The target was an AgmX/PglI C-terminal domain-containing protein from Xanthomonadaceae, possibly one domain of a longer chain. Its site combined a helical surface with a neighbouring strand and the C-terminal tail. The binder was a nanobody, numbered sequentially rather than by an antibody scheme.

Target sequence: MTAFILLALQLATAPVSFEQAKVLADSYEASLSPSAKLALVKTQGGALGAAFEKCGSLAESPIKPFTVVAHVSEIGATDQTWLSGNSSLAQCVQRKLSTATFPANGGRSFYTSYEFTFEP

Starting nanobody: QVQLVETGGGLVQAGGSLRLSCAASGSTSSILAVGWFRQAPGKEREFVATILWFNGRTYYADSVKGRFTISRDNGKNMVYLQMHSLKPEDTAIYYCAAKVFGLKVTLRDYDYWGQGTQVTVSS

Predicted starting complex, target first:
Amino acid sequence: MTAFILLALQLATAPVSFEQAKVLADSYEASLSPSAKLALVKTQGGALGAAFEKCGSLAESPIKPFTVVAHVSEIGATDQTWLSGNSSLAQCVQRKLSTATFPANGGRSFYTSYEFTFEP
Amino acid sequence: QVQLVETGGGLVQAGGSLRLSCAASGSTSSILAVGWFRQAPGKEREFVATILWFNGRTYYADSVKGRFTISRDNGKNMVYLQMHSLKPEDTAIYYCAAKVFGLKVTLRDYDYWGQGTQVTVSS
Repeated sequence: MTAFILLALQLATAPVSFEQAKVLADSYEASLSPSAKLALVKTQGGALGAAFEKCGSLAESPIKPFTVVAHVSEIGATDQTWLSGNSSLAQCVQRKLSTATFPANGGRSFYTSYEFTFEP
Repeated sequence: QVQLVETGGGLVQAGGSLRLSCAASGSTSSILAVGWFRQAPGKEREFVATILWFNGRTYYADSVKGRFTISRDNGKNMVYLQMHSLKPEDTAIYYCAAKVFGLKVTLRDYDYWGQGTQVTVSS
């Protein structure tokens, strides 16, 4: 029983790709009320601002777009991230965002994304 | 939520100088950019200058290049617009605006706006 359950969990927990994580983030974000989405964006804005304060010297001209997807645990801690983008700025921001915290979501984990498309 | 307050407007003679200040408060850790816009009577609001928070890069409208300078205080939430060689056509209400990080970031759409400060340039 125990060995079978562990094997089934291993098969059911195949690694989540950036694309799969992004779909989960979009689905979660689409489920939010307007006020909950504003609160989420405000938390994301703070986390991105702090990350850019540390990473901003790596920005190129022009700044290339990137997206970070995060999985947020039941206690509001980021415990995994995925990156789309390969610039030094993007990689630095991903590392800083891996320590970001969110208000607890009623004890449920969730996926969310930080999308940066810089168009001067 | 970001609040912006402009100061430093007033009456100045053509060829003169003026320095506008913008104080930002509230959730300022999420600021991406602060810019200045202006609106003359009967005209649409137009872009003047912007500064990126994280690297200090600046952008200017062609009509003010070489005459206006945007800057910020390190460690403070203050942004300045130094205006030199002022002309009567610079007469307008000047607005400070902030762009914050979010789902999509562009420098054309600013999220928070001040109440504006009047600049009048007399001949």

All structures and outcomes described here were computed, and none was measured in an experiment. Each mutant was built from and compared with the incumbent, the best design up to that point. Mutations always refer to the binder, and the residues they contacted belong to the target.

## Mutant 1: F54Y

F54, in CDR2, lay against target F52, G56 and I63. Relative to the incumbent, F54Y was predicted to bind worse. The mutant could not be placed reliably on the target. The added hydroxyl may have been costly to bury among these nonpolar neighbours.

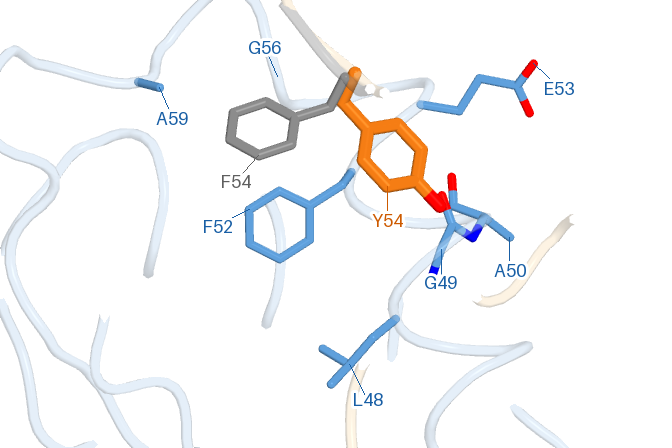
F54Y overlaid on the earlier pose near target F52, G56 and A59, with the old side chain gray, the new one orange and target residues blue. Only one of the repeated predictions is pictured each time, with dashes for its possible hydrogen bonds; the text goes by what most predictions agree on, which may be fewer bonds.

## Mutant 2: F101Q

F101, in CDR3, touched target G45, L48, G49, F52 and F116. F101Q appeared detrimental to predicted binding, and no dependable complex emerged. Glycines leave room on a helix for a flat ring, which a flexible, polar glutamine would probably replace poorly.

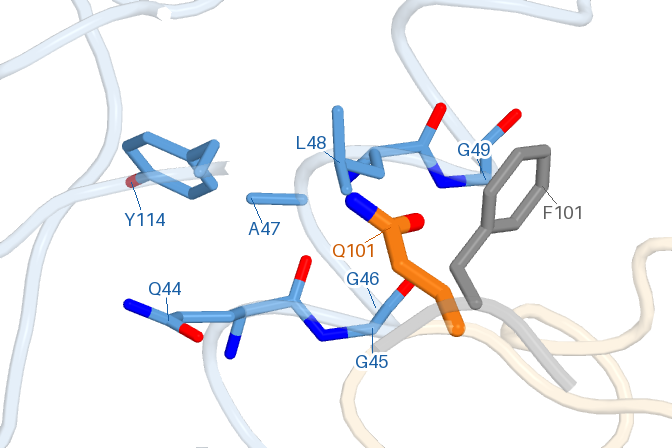
F101Q overlaid on the earlier pose near target G45, L48 and G49.

## Mutant 3: N55G+T106I

N55 in CDR2 grazed target G56 and A59, while T106 in CDR3 brushed T117. The computed consequence of N55G+T106I for complex formation was a loss. The binding geometry became uncertain. Such light contacts did not explain the result, and neither mutation could be singled out.

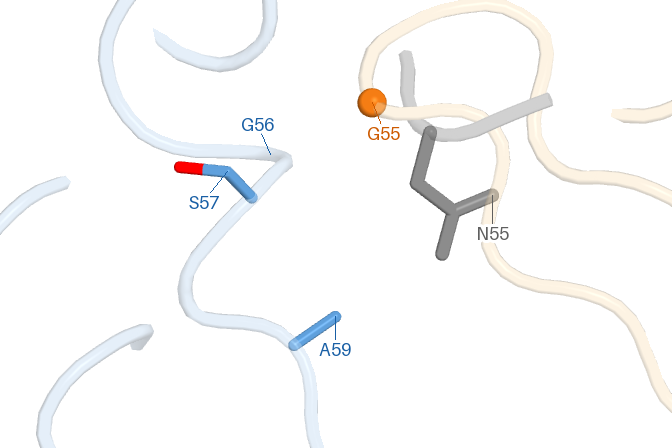
N55G beside target G56, S57 and A59.

## Mutant 4: V105T

V105, in CDR3, rested on target F116. With V105T in place, predicted binding rose, and this mutant became the incumbent. T105 kept the F116 contact, and its backbone formed hydrogen bonds with the backbones of E115 and T117 and with the T117 side chain. Binder F54 also reached target A59. Threonine retains valine's branched shape while adding polarity, which may have suited a partly exposed pairing with the target strand.

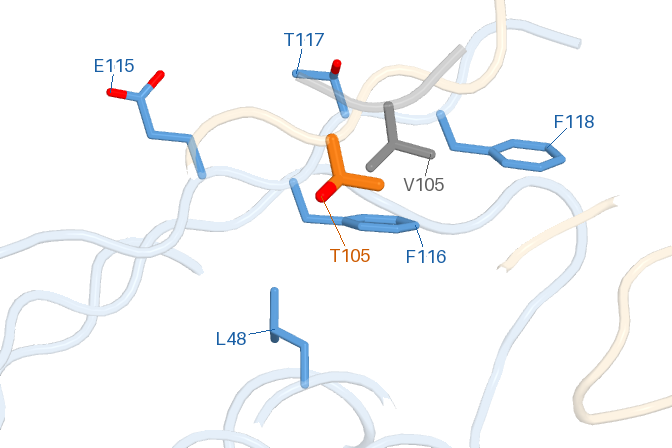
V105T beside target E115, F116 and T117.

## Mutant 5: F54I

Binder F54 now contacted target F52, G56, A59 and I63. Applied to this binder, F54I was predicted to be strongly detrimental, leaving no trustworthy placement. Since both isoleucine and tyrosine fared worse, the position seemed to need the shape of a ring as well as nonpolar character.

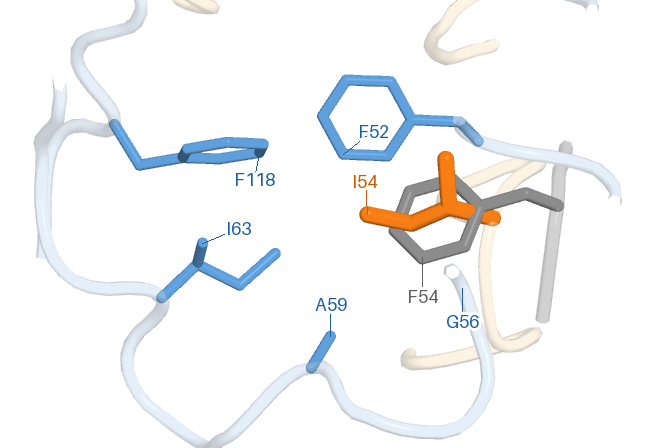
F54I among target F52, G56, A59 and I63.

## Mutant 6: L103W

L103, in CDR3, touched target K37, L40, V41 and Q44, and its backbone hydrogen-bonded to Q44 and the E115 backbone. Relative to the incumbent, L103W was expected to bind about the same, so it was not retained. Tryptophan kept both bonds and traded side-chain contact with Q44 for E29. Binder T106 and L107 made new contacts with target T117, while F54 lost I63. There was apparently room for a large ring, but no net benefit from this one.

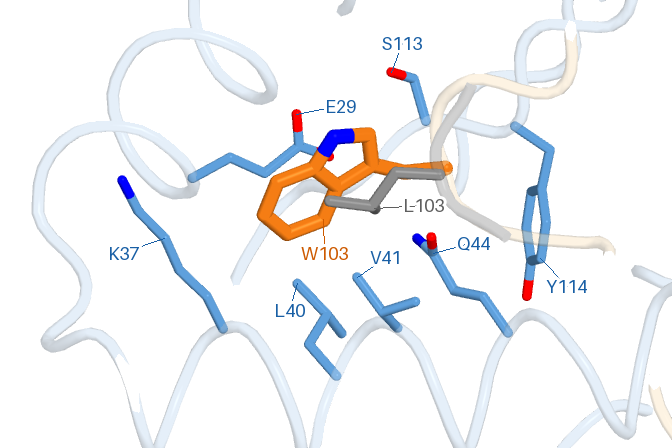
L103W among target E29, K37, L40 and V41.

## Mutant 7: F54W+R108K

Binder F54 lay against target F52, G56, A59 and I63, and R108 in CDR3 formed a salt bridge with E119. F54W+R108K appeared detrimental to modelled binding, and its position on the target was unresolved. Tryptophan may have been too bulky, or lysine less suited to the salt bridge; the pair did not distinguish these possibilities.

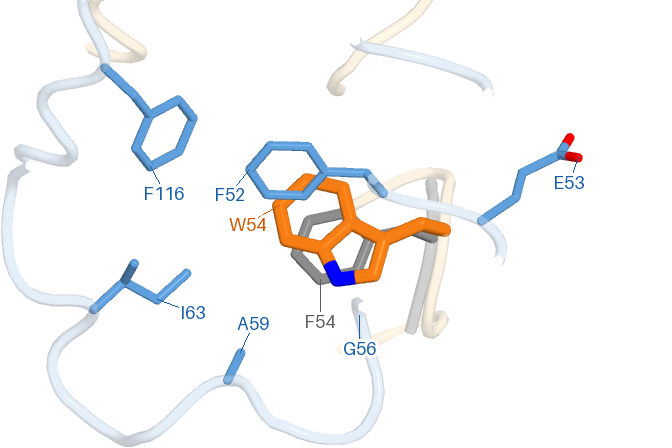
F54W near target F52, G56, A59 and I63.

## Mutant 8: Y59L

Y59, in CDR2, touched F118 and P120 in the target's tail. The predicted effect of Y59L on complex formation was a loss, with no reliable arrangement of the two chains. In this background, the smaller leucine may have covered the tail less well.

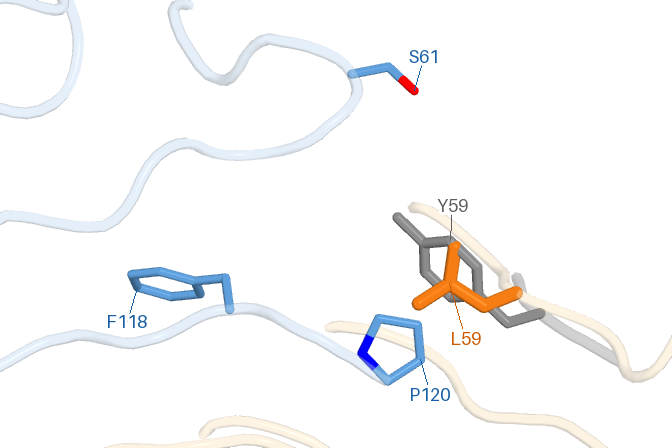
Y59L near target S61, F118 and P120.

## Mutant 9: S29Q+F101L

Binder S29, in CDR1, only skimmed target G49, whereas F101 contacted G45, L48, G49, F52 and F116. With S29Q+F101L in place, predicted binding fell sharply, and no convincing complex was found. Removing the ring was a plausible cause, given the F101Q result, although S29Q could have contributed.

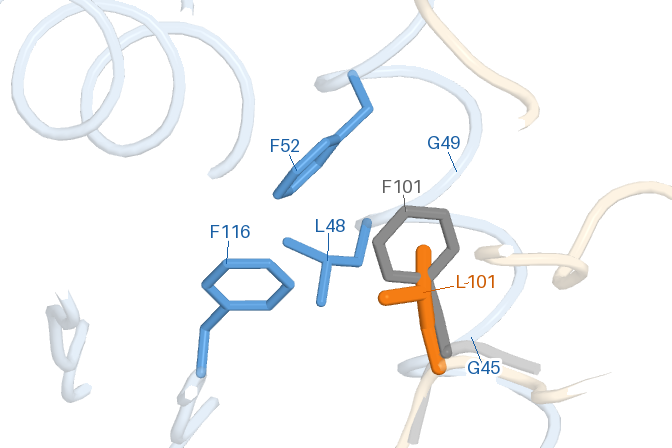
F101L among target G45, L48, G49, F52 and F116.

## Mutant 10: T106S

Binder T106 hydrogen-bonded to target T117. Applied to the incumbent, T106S was predicted to be beneficial, and it was carried forward. Serine preserved the bond with one methyl group fewer. Binder L52 lost contact with target F118, and F54 with A59 and I63, so the contacts did not account for the gain.

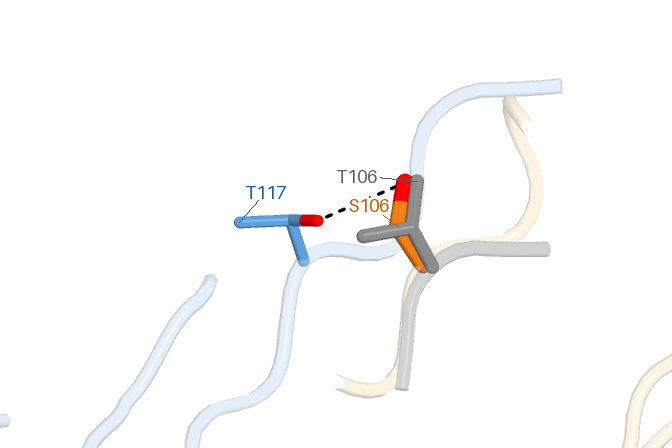
T106S beside target T117.

## Mutant 11: R108I

Binder R108 lay along target E119 and formed a salt bridge with it. Relative to the incumbent, R108I was predicted to bind worse. Isoleucine made only glancing contact with E119. A short, uncharged side chain could not pair with the carboxylate, which probably explained the decline.

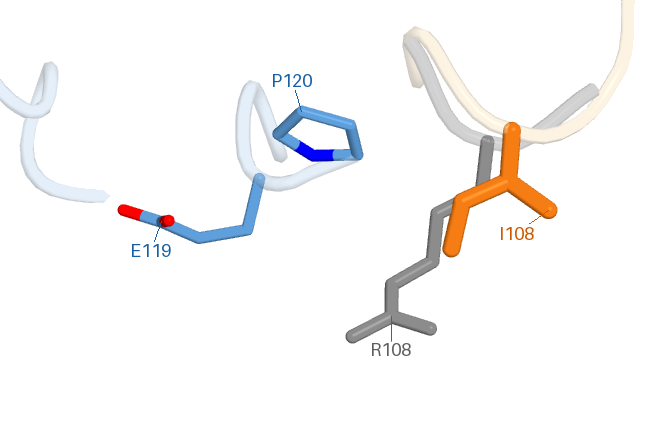
R108I beside target E119 and P120.

## Mutant 12: L52W

Binder L52, in CDR2, made marginal contact with target I63. L52W appeared highly detrimental to predicted binding, and the mutant had no well-defined docking position. Little contact did not necessarily mean spare room: tryptophan may have crowded the target or the neighbouring binder loops.

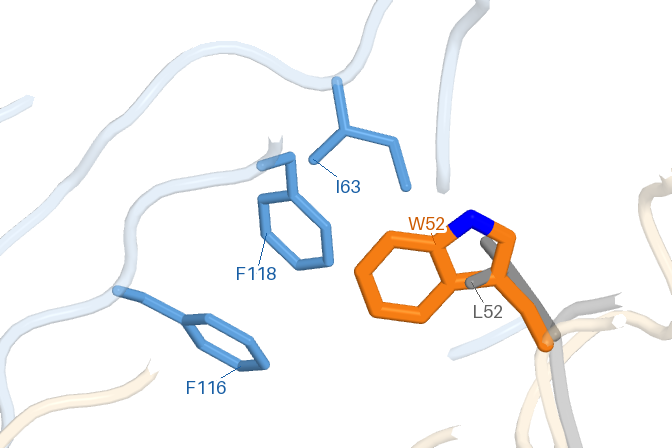
L52W near target I63, F116 and F118.

## Mutant 13: R57V+L103E

R57, in CDR2, hydrogen-bonded to the backbones of target A59 and E60 and touched S61. Binder L103 contacted target E29, K37, L40, V41 and Q44, with backbone bonds to Q44 and E115. For R57V+L103E, the computed result was a loss in complex formation.

V57 made no persistent contact, and E103 only grazed V41 and E115. Binder F101 gained contact with target G45, but S106 lost its bond to T117 and R108 its close packing with E119. Either removing arginine's hydrogen-bond donors or placing a charge near L40 and V41 could have been responsible.

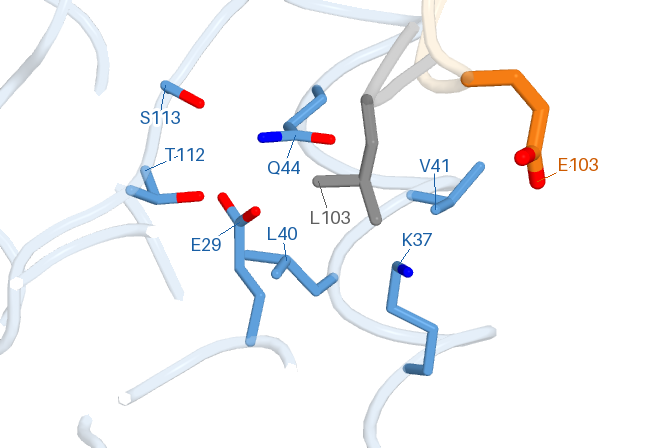
L103E near target E29, K37, L40 and V41.

## Mutant 14: R57E+L103H

Binder R57 again started against the target's A59–S61 loop, and L103 against the patch around L40 and V41. With R57E+L103H in place, modelled binding fell.

E57 hydrogen-bonded to S61 instead of the loop backbone. H103 kept both backbone bonds and added bonds to E29 and the S113 backbone, but no longer lay against K37, L40, V41 or Q44. Smaller shifts occurred at binder L32, L52 and F54. The new polar bonds apparently did not make up for what the two positions had lost.

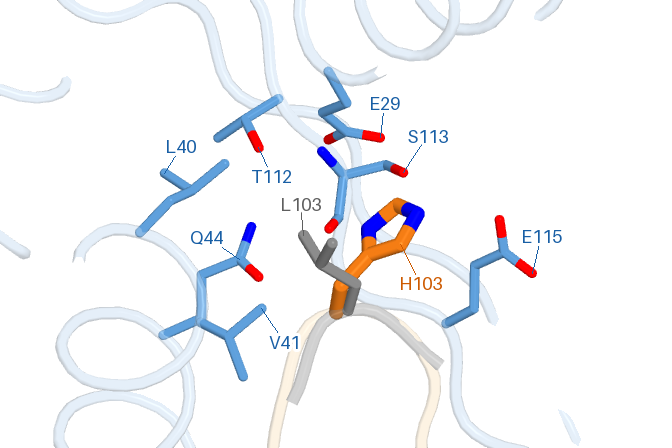
L103H near target E29, Q44, S113 and E115.

## Mutant 15: Y59L

In the incumbent, which now carried T106S, binder Y59 touched only target P120. Applied to this binder, Y59L was predicted to be beneficial, and it was retained. Leucine kept the P120 contact, while binder R108 lost its close packing with E119.

The same mutation had scored a loss in mutant 8, when tyrosine also touched F118. Leucine may have sufficed once only P120 needed covering, although the contacts did not show why it should be an improvement.

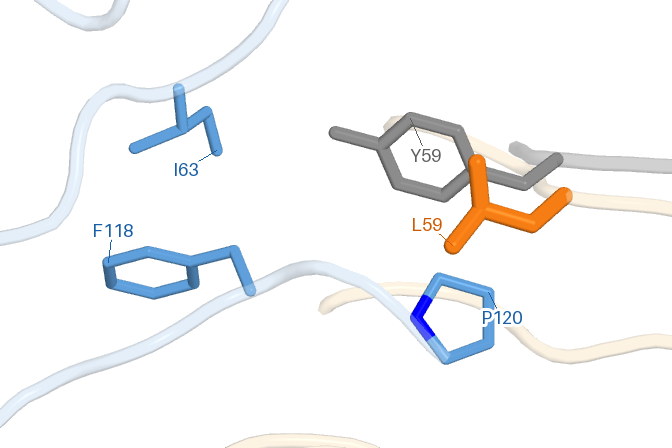
Y59L near target I63, F118 and P120.

## Mutant 16: L32F+L103F

L32, in CDR1, touched target F118. Binder L103 contacted target E29, K37, L40, V41 and Q44 and paired with the E115 backbone. Relative to the incumbent, L32F+L103F was predicted to bind far better, and it became the new incumbent.

F32 stayed against F118, and F103 kept all of leucine's contacts except Q44. Binder F54, N55 and R57 gained contacts with target L89, G56 and I63, respectively, while S106 lost its bond to T117. The larger rings may have filled their nonpolar sites more completely, but their separate contributions were not established.

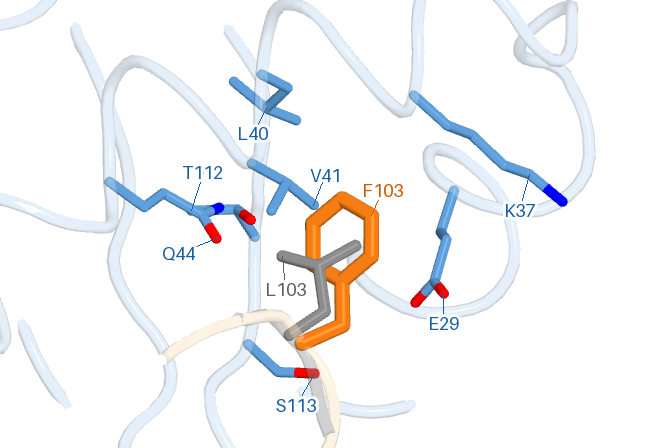
L103F among target E29, K37, L40 and V41.

## Mutant 17: F103P

Binder F103 lay against target E29, K37, L40 and V41 and hydrogen-bonded to the E115 backbone. F103P appeared severely detrimental to predicted binding. Proline kept the backbone bond but otherwise touched only V41 and Q44. Binder S30 lost a hydrogen bond to the target G46 backbone, and F54 and N55 lost L89 and G56. The small, rigid residue probably left the patch underfilled and may have shifted the whole binder.

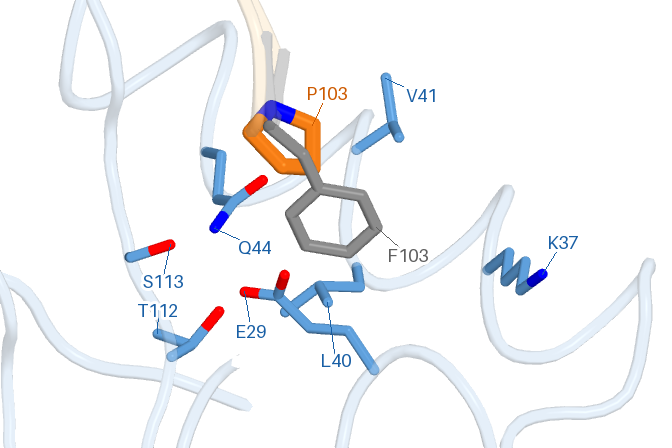
F103P near target L40, V41 and Q44.

## Mutant 18: F103L+T105A

Binder F103 covered the same helical patch, while T105 touched target F116 and paired with the E115 and T117 backbones. The predicted consequence of F103L+T105A was a large loss, and the complex could not be modelled with confidence. Both side chains became smaller, plausibly weakening support for the strand pairing. Earlier incumbents had accommodated L103, and neither mutation could be assigned the loss alone.

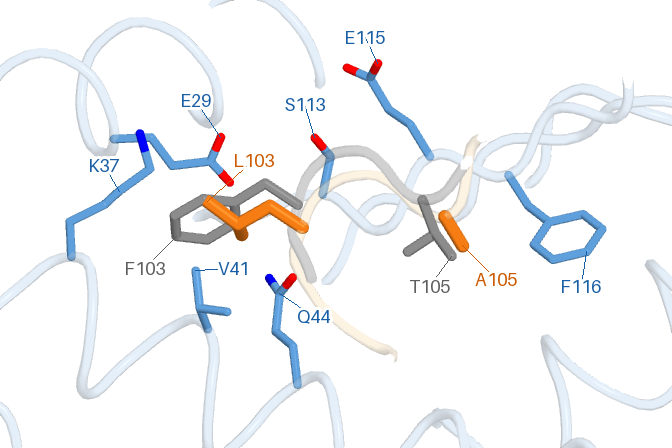
F103L+T105A near target K37, V41, E115 and F116.

## The final design

Mutant 16 was the best design overall, carrying L32F+Y59L+L103F+V105T+T106S. It was predicted to bind far better than the starting nanobody, with a confidently modelled interface.

Final nanobody: QVQLVETGGGLVQAGGSLRLSCAASGSTSSIFAVGWFRQAPGKEREFVATILWFNGRTLYADSVKGRFTISRDNGKNMVYLQMHSLKPEDTAIYYCAAKVFGFKTSLRDYDYWGQGTQVTVSS

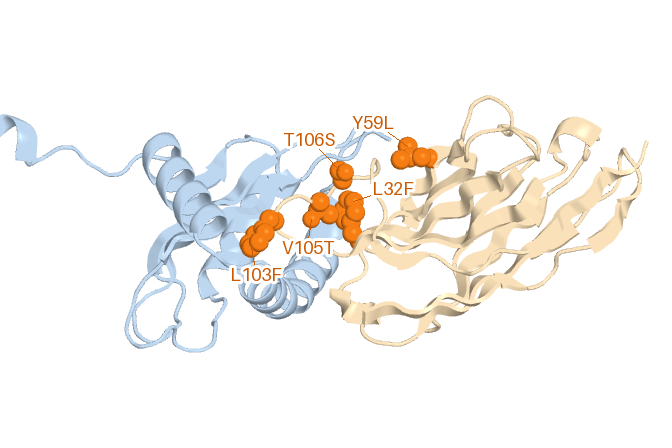
The final complex, with the target pale blue, the binder pale orange and the side chains that differ from the start shown as orange spheres.

## What the predictions favored

The predictions favored phenylalanine at binder 54, against target F52, G56, L89 and F118, and at binder 101, against L48, G49, F52 and F116. Every mutant that replaced either ring fared worse. Binder 103 called for a large nonpolar side chain over target L40 and V41. The best design had phenylalanine there, introduced together with F32 against target F118.

Along the target's strand and tail, the predictions favored backbone pairing with E115 and T117, with threonine at binder 105 and serine at 106. Binder K104 formed a salt bridge with E115 in the final model but was never varied. Arginine was preferred to isoleucine at binder 108, although its salt bridge was absent from the final model. Binder R57, bonded to the target loop backbone, also seemed worth keeping, but was changed only alongside position 103. Leucine at binder 59, against P120, helped only once S106 was present.

The changes to avoid were tryptophan at binder 52, proline at 103 and loss of the phenylalanines at 54 and 101. On the weaker evidence of paired mutations, polar or charged side chains at 103 were also disfavored.